Target, an ArsR family transcriptional regulator from Actinomycetes: MPGTSETAPSDTVSEPCLRGDAALARAFTFLGKRWNAVLLGVLGRRPSGFRELSRAIGRISDSVLSERLAELTRAGLIARTVDEGPPVSVSYALTDCGRALMPALEQISQWAQENLPSEGRRQAGE

Starting binder, a nanobody: QVQLVESGGGLVQAGGSLRLSCAASGRTSYILAMGWFRQAPGKEREFVAAIRLRSGSTYYADSVKGRFTISRDNAKNTVYLQMNSLKPEDTAVYYCAATLSFLWGRSEDDYGYWGQGTQVTVSS

Here is the predicted structure of the unmutated complex.
């Protein structure tokens, strides 16, 4: 995708190349929404309840958070469970499918840290 | 589930060296980063060093840069902290930590798995 066709001289990018990215497009249906990657990241630290997730993100509304958790649950990336300790509580955790996504997100994050403008001085860890 | 077991703590004279080990077991293939934190009596747990397991990139607290080296042995699922030029202020319980998240850094909240800790005491 990056450095694609709109520029390429001798050969044009064919339709099969565009179809080859269908899986990536499906992945970014979920990951491209605001908060979804961050929610997965927070849950990669530890299972968390709704209020913990709200605090960790800080700027997400309850209605949006509820919607995102439902979407990620339907996608099979997280699971909702009931903890029976006193008091009874609800938590969310990554599924094995969700855990398998974490290395890919790490590589994307690392690439962005190295190649995209931001407060890069903080990212350099110096 | 991931379990972490530290070893290598002990008593050492100022200026001396000590090597800590942290062995990970369980579902270790999901671990993205491991690190070390320490807690002196009456103080909050503080970041010491971390290593990204995929690339080997290392990160250090300013107070230990140049004296401590974090390293890994992926075949043994083990991370090491080589501590040189030890000072009495390095005295603390040292904790190994691990995270499965790509959202990690220097905060203890970034890490979901912890060892029991190993005591390091540096006498003057």
């Amino acid at each position: 995708m990056p450095g694609t066709s709109e520029t390429a001289p001798s050969d044009t990018v064919s339709e099969p190349c565009l179809r080859g990215d269908a899986a990536l497009a499906r992945a970014f249906t979920f990951l491209g929404k605001r908060w979804n990657a961050v929610l997965l990241g927070v849950l990669g630290r530890r299972p968390s309840g709704f209020r913990e997730l709200s605090r960790a993100i800080g700027r997400i509304s309850d209605s949006v958070l509820s919607e995102r958790l439902a979407e990620l649950t339907r996608a099979g990336l997280i699971a909702r469970t009931v903890d029976e300790g006193p008091p009874v509580s609800v938590s969310y955790a990554l599924t094995d499918c969700g855990r398998a996504l974490m290395p890919a997100l790490e590589q994307i994050s690392q690439w962005a840290q190295e190649n995209l403008p931001s407060e890069g001085r903080r990212q350099a860890g110096e | 589930q991931v379990q972490l077991v530290e070893s290598g703590g002990g008593l050492v004279q100022a200026g001396g060296s000590l090597r800590l080990s942290c062995a990970a077991s369980g579902r270790t293939s999901y671990i993205l980063a491991m690190g070390w934190f320490r807690q002196a009596p009456g103080k909050e747990r503080e970041f010491v060093a971390a290593i990204r397991l995929r690339s080997g990139s290392t990160y250090y607290a300013d107070s230990v840069k140049g004296r401590f080296t974090i390293s890994r042995d992926n075949a043994k699922n083990t991370v090491y902290l080589q501590m040189n030029s030890l000072k009495p202020e390095d005295t603390a319980v040292y904790y190994c930590a691990a995270t499965l998240s790509f959202l990690w850094g220097r905060s203890e909240d970034d890490y979901g798995y912890w060892g029991q800790g190993t005591q390091v005491t540096v006498s003057s």

The site spanned the target's helical residues around G41 and from D96 to Q110, plus loop residue R46. The binder's CDR3 lay across target G41 to R46 and reached M102 and E106, while CDR1 and CDR2 met the stretch from D96 onward. Numbering is sequential along each chain, not by an antibody scheme.

All structures and binding outcomes here were computed, not measured. Each design added swaps to the parent, the best binder up to that point.

## Design 1: R54K

R54, in CDR2, hydrogen-bonded to and packed against target Q107. In the model, R54K appeared to leave binding no better or worse, and the parent stayed. Lysine only grazed Q107, while new backbone hydrogen bonds joined CDR3 to target G44 and R45. The Q107 contact was probably dispensable.

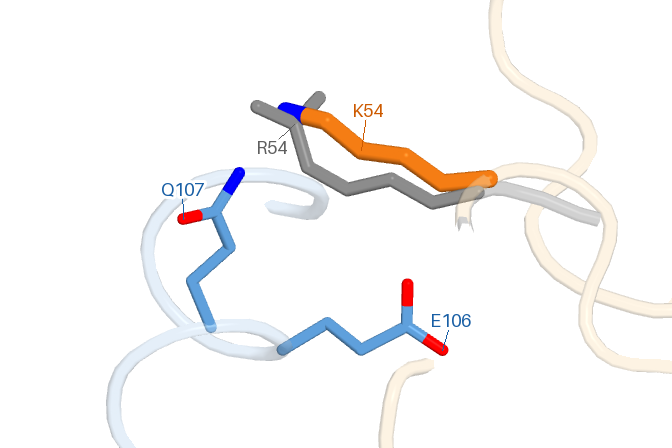
R54K near target E106 and Q107, with the old side chain gray, the new one orange and target residues blue. Dashes in these pictures mark polar contacts in a single prediction; the description keeps to bonds found in a majority of the models.

## Design 2: S101H+D109N

In CDR3, S101 hydrogen-bonded to the backbone of target G41 and packed against G41, G44 and R45; D109 made a backbone hydrogen bond with target R46. Following S101H+D109N, predicted binding was far weaker, and both were dropped. No reliable pose emerged. Histidine may have overfilled serine's space, though neither swap was tested alone.

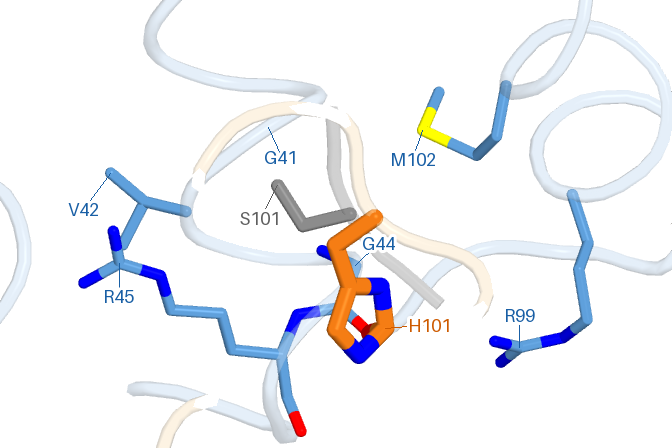
S101H with target G41, V42, G44, R45, R99 and M102.

## Design 3: R27K+L100V

R27, in CDR1, formed a salt bridge with target D96; L100, in CDR3, brushed target G44, R99 and M102. Put simply, R27K+L100V was predicted to stick much as before, so the parent remained. Lysine kept the bridge, although near the like-charged target R99, and valine packed against G44. Both swaps conserved the chemistry, probably explaining the tie.

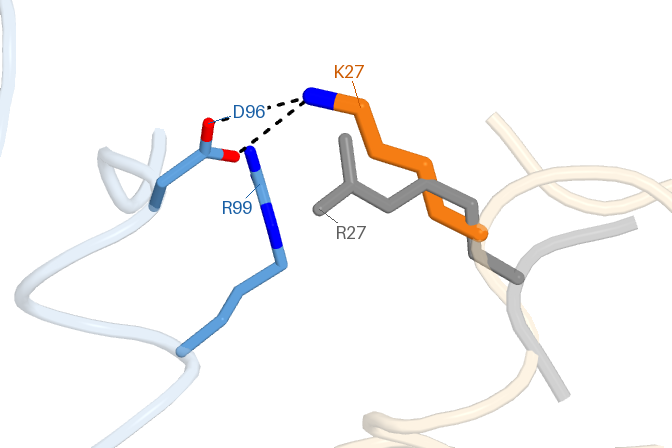
R27K beside target D96 and R99.

## Design 4: S101T+G112N

S101 was bonded to target G41, and G112, in CDR3, lightly touched target R45 and R46. Carrying S101T+G112N, the binder was impaired in predicted binding and was set aside. Threonine kept the bond to G41 but stopped packing against it, and binder Y111 lost its backbone bond to R46. Asparagine bonded to R45's backbone, and CDR2 gained bonds to target Q110 and Q113. Added bulk may have unsettled CDR3 more than these bonds could offset.

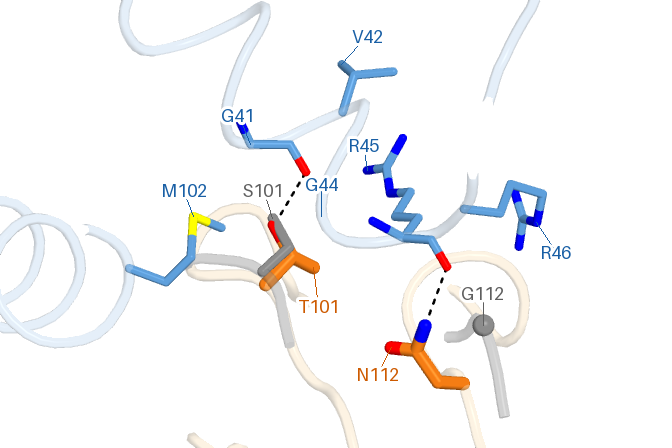
S101T+G112N around target G41, G44, R45 and R46.

## Design 5: Y30F+Y111K

Y30, in CDR1, rested against target R99, and Y111, in CDR3, made a backbone hydrogen bond with target R46. Y30F+Y111K fell far short of the parent in predicted binding and was discarded. Its placement was uncertain. Lysine may have been repelled by target R45 and R46, but the lost hydroxyl at binder position 30 could also have mattered.

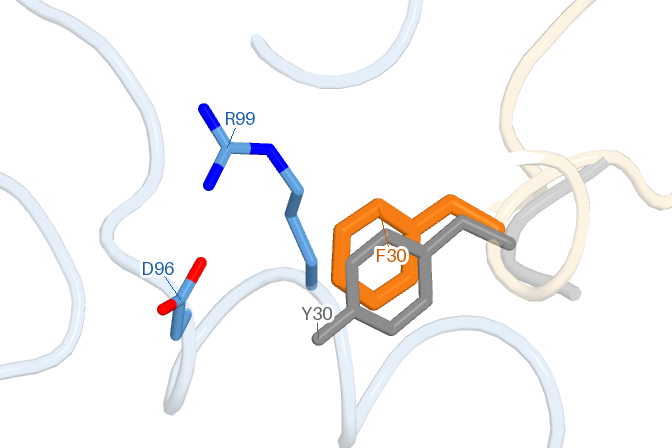
Y30F laid onto the parent's pose, near target D96 and R99.

## Design 6: S55N+R106F

S55, in CDR2, skimmed target Q110, and R106, in CDR3, skimmed target G125. In the model, S55N+R106F left binding about level, and the parent stood. Phenylalanine packed against G125, binder Y30 reached target A100, and binder L100 and S101 gained backbone bonds to target G44. Both swapped positions seemed peripheral.

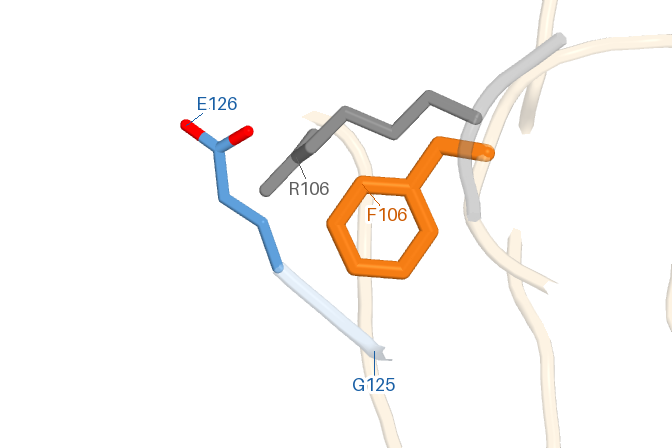
R106F beside target G125 and E126.

## Design 7: S29E

S29, in CDR1, had no lasting contact with the target. Following S29E, the binder was predicted to bind more strongly and became the parent. Glutamate made no lasting contact either. Binder L100 and S101 gained backbone bonds to target G44, but these had also appeared in designs that merely tied, so the contacts did not explain the gain.

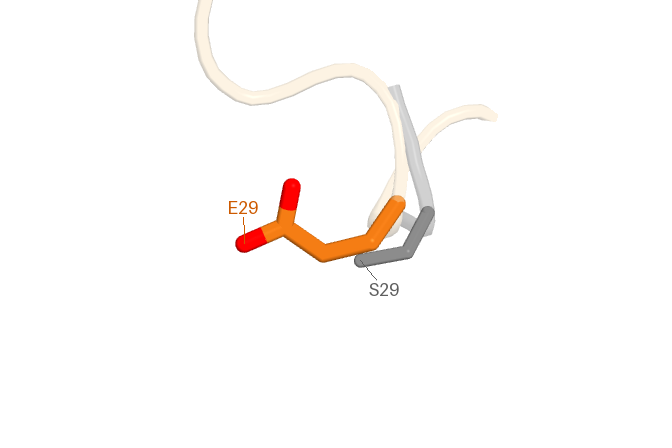
S29E, with no target residue close enough to draw.

## Design 8: S57K+L100E+Y111F

S57, in CDR2, made no consistent target contact. L100 packed against target G44 and R99 and shared a backbone bond with G44; Y111's backbone bonded to target R46. Together, S57K+L100E+Y111F made the binder stick more tightly in the model, and all three were kept.

K57 formed a salt bridge with target E114, and E100 formed one with target R99. The backbone bonds survived, though binder R52 stopped packing against target E106. Complementary charges plausibly helped, but no single swap could be credited.

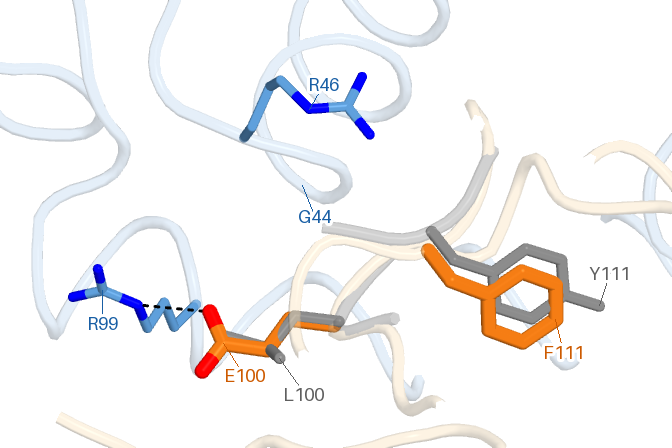
L100E+Y111F with target G44, R46 and R99.

## Design 9: R27W+S55W+G112F

R27 paired with target D96, while S55 grazed target Q110 and G112 grazed target R45 and R46. With R27W+S55W+G112F, predicted binding was severely impaired, and the parent stayed. The binder found no dependable pose. Losing the salt bridge or crowding the interface with aromatic rings could each have been responsible.

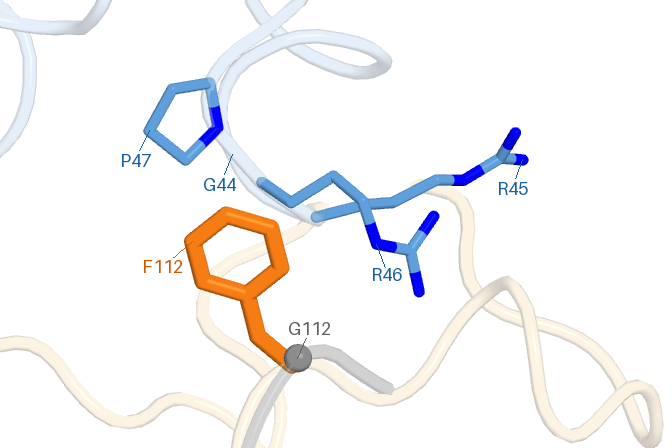
G112F laid onto the parent's pose, beside target G44, R45, R46 and P47.

## Design 10: L32N+E100K

L32, in CDR1, packed against target M102, P103 and E106. E100 paired with target R99 and bonded to G44's backbone. L32N+E100K greatly underperformed the parent in predicted binding and was dropped. The model could not settle on a pose. Asparagine probably suited the largely nonpolar patch poorly, and lysine would have faced R99 with a like charge.

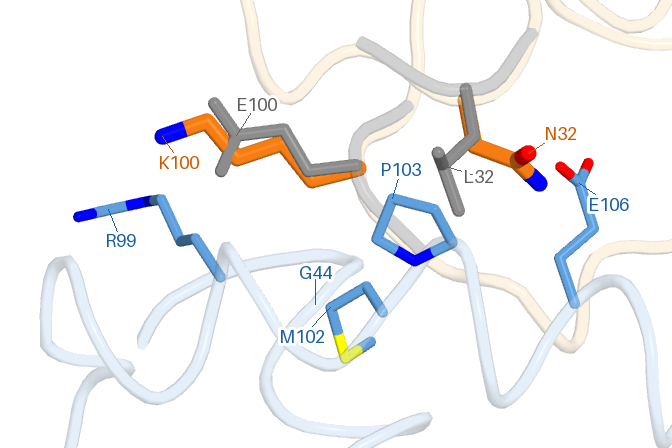
L32N+E100K laid onto the parent's pose, near target G44, R99, M102, P103 and E106.

## Design 11: R54K+D110S

R54 now lay against target P103, and D110, in CDR3, formed a salt bridge with target R45. In the model, R54K+D110S appeared to leave binding worse, so neither was kept. Lysine only brushed target P103 and Q107, and serine only brushed R45 and R46. Since R54K alone had been neutral on an earlier parent, the lost bridge was the likelier cause.

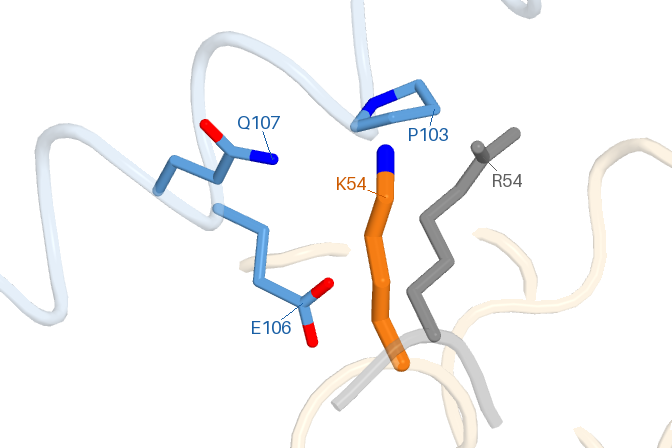
R54K near target P103, E106 and Q107.

## Design 12: Y30D+L32T+G112D

Y30 leaned on target R99, L32 covered target M102, P103 and E106, and G112 sat lightly against target R45 and R46. Following Y30D+L32T+G112D, predicted binding was much weaker, and the parent remained. No trustworthy pose resulted. Smaller, polar residues may have stripped away CDR1's packing, though G112D could have contributed.

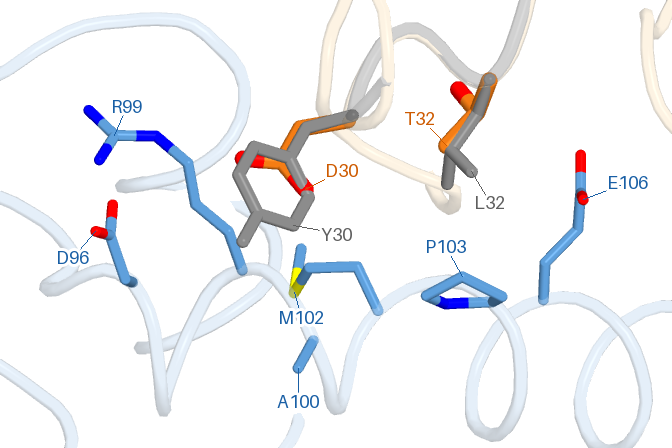
Y30D+L32T laid onto the parent's pose, with target D96, R99, M102, P103 and E106.

## Design 13: F102Y

F102, in CDR3, nestled among target G41, M102, L105 and E106. Put simply, F102Y was predicted to stick far less tightly, and it was discarded. The pose shifted, tyrosine packed only against G41, and binder E100 lost its bridge to target R99. This lone swap suggested a snug, mostly nonpolar pocket with no room or partner for a hydroxyl.

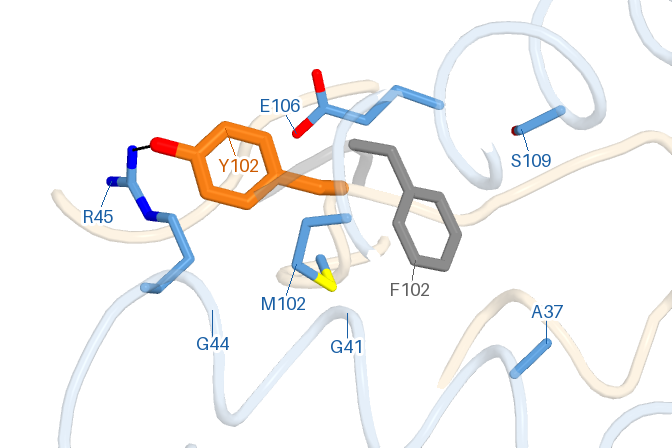
F102Y among target A37, G41, M102, E106 and S109.

## Design 14: S101E+F102G+G112A

S101 bonded to the backbones of target G41 and G44, F102 filled the adjoining pocket, and G112 skimmed target R45 and R46. Carrying S101E+F102G+G112A, the binder was greatly impaired in predicted binding, and the parent stood. Its position was unresolved. Glycine would have emptied the pocket and glutamate may have crowded serine's site, but the effects were inseparable.

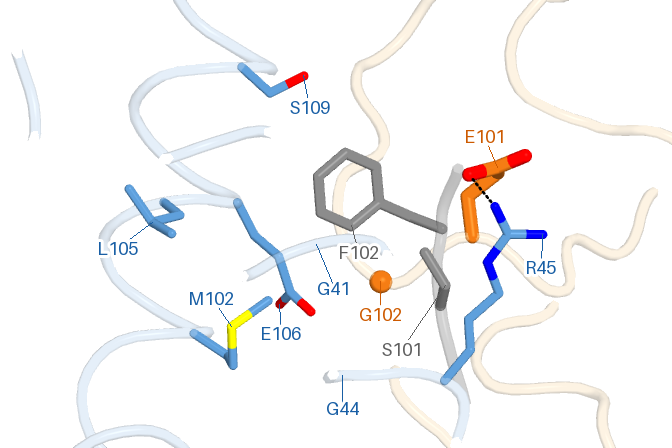
S101E+F102G with target G41, G44, R45, M102, L105 and E106.

## Design 15: W104F+R106Y

W104, in CDR3, now packed against target G125 and shared a backbone bond with target E126; R106 had no persistent contact. W104F+R106Y outperformed the parent in predicted binding and replaced it. Neither new residue touched the target steadily. Binder E100 gained packing against target G44, and binder L103 gained packing against target V42 while losing its backbone bond to R45. CDR3 may have seated better, but the contacts gave no clear explanation.

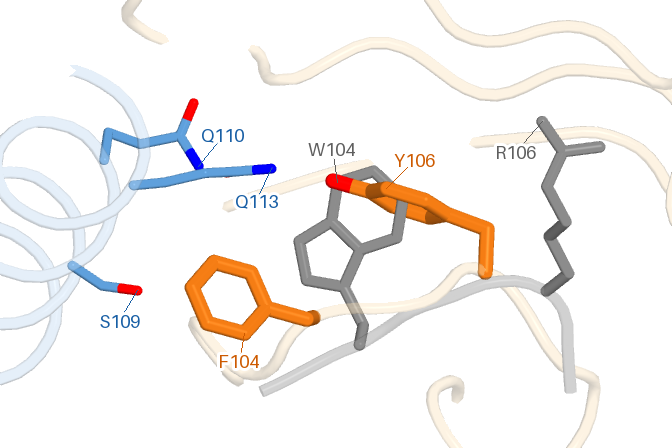
W104F+R106Y near target S109, Q110 and Q113, with the old binder laid onto the new pose.

## Design 16: S101L+F102Y

S101 still bonded to target G41 and G44, and F102 still packed against target G41, M102, L105 and E106. In the model, S101L+F102Y left binding far worse, and neither was kept. No convincing pose formed. F102Y alone had already been damaging, so leucine's share was unknown.

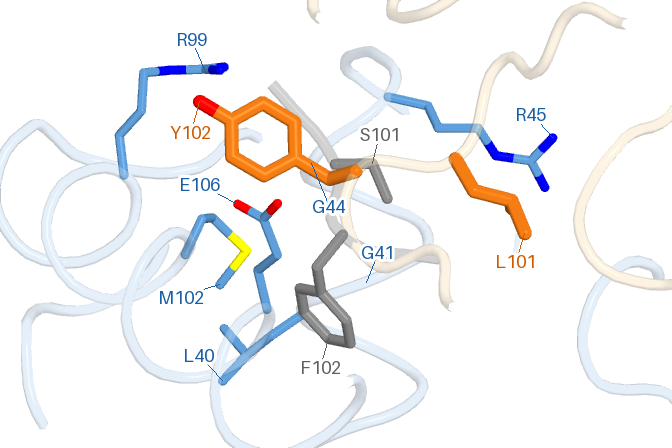
S101L+F102Y around target L40, G41, G44, R45, M102 and E106.

## What the predictions favored

Design 15 was the overall best, carrying S29E+S57K+L100E+W104F+R106Y+Y111F. Its predicted binding was far better than the start's, and its interface was modeled with confidence.

Final binder: QVQLVESGGGLVQAGGSLRLSCAASGRTEYILAMGWFRQAPGKEREFVAAIRLRSGKTYYADSVKGRFTISRDNAKNTVYLQMNSLKPEDTAVYYCAATESFLFGYSEDDFGYWGQGTQVTVSS

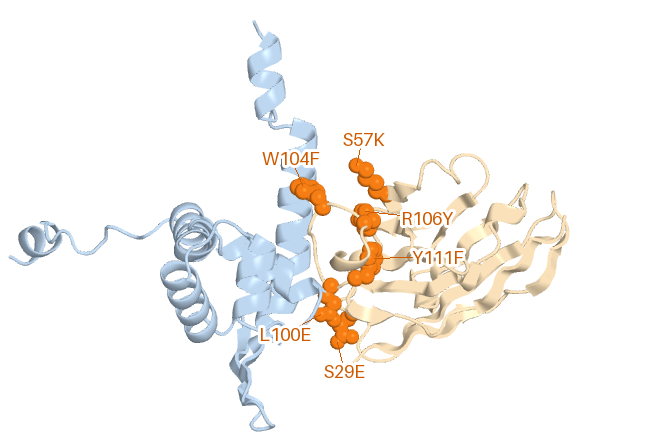
The final complex, with the target pale blue, the binder pale orange and side chains that differ from the start as orange spheres.

The predictions favored a CDR3 anchored by phenylalanine at binder position 102, against target G41, M102, L105 and E106. Beside it, they favored a small serine at 101, leucine at 103 against target V42, and glycine at 112, with backbone bonds running along target G44 to R46. In CDR1, binder L32 supplied nonpolar packing on target M102 and P103, and Y30 lay against target R99.

Around that core, they favored complementary charges: binder E100 with target R99, D110 with target R45, R52 with target E106, and arginine or lysine at 27 with target D96. Binder K57's bridge to target E114 did not persist in the final interface. Binder positions 54, 55 and 106 tolerated some change, and E29 helped for reasons the contacts did not reveal.

The clearest thing to avoid was a hydroxyl on the ring of binder F102. On evidence from combined swaps only, the predictions also disfavored larger residues at binder 101 or 112, polar residues at 32, lysine at 100 or 111, and loss of the acid at 110.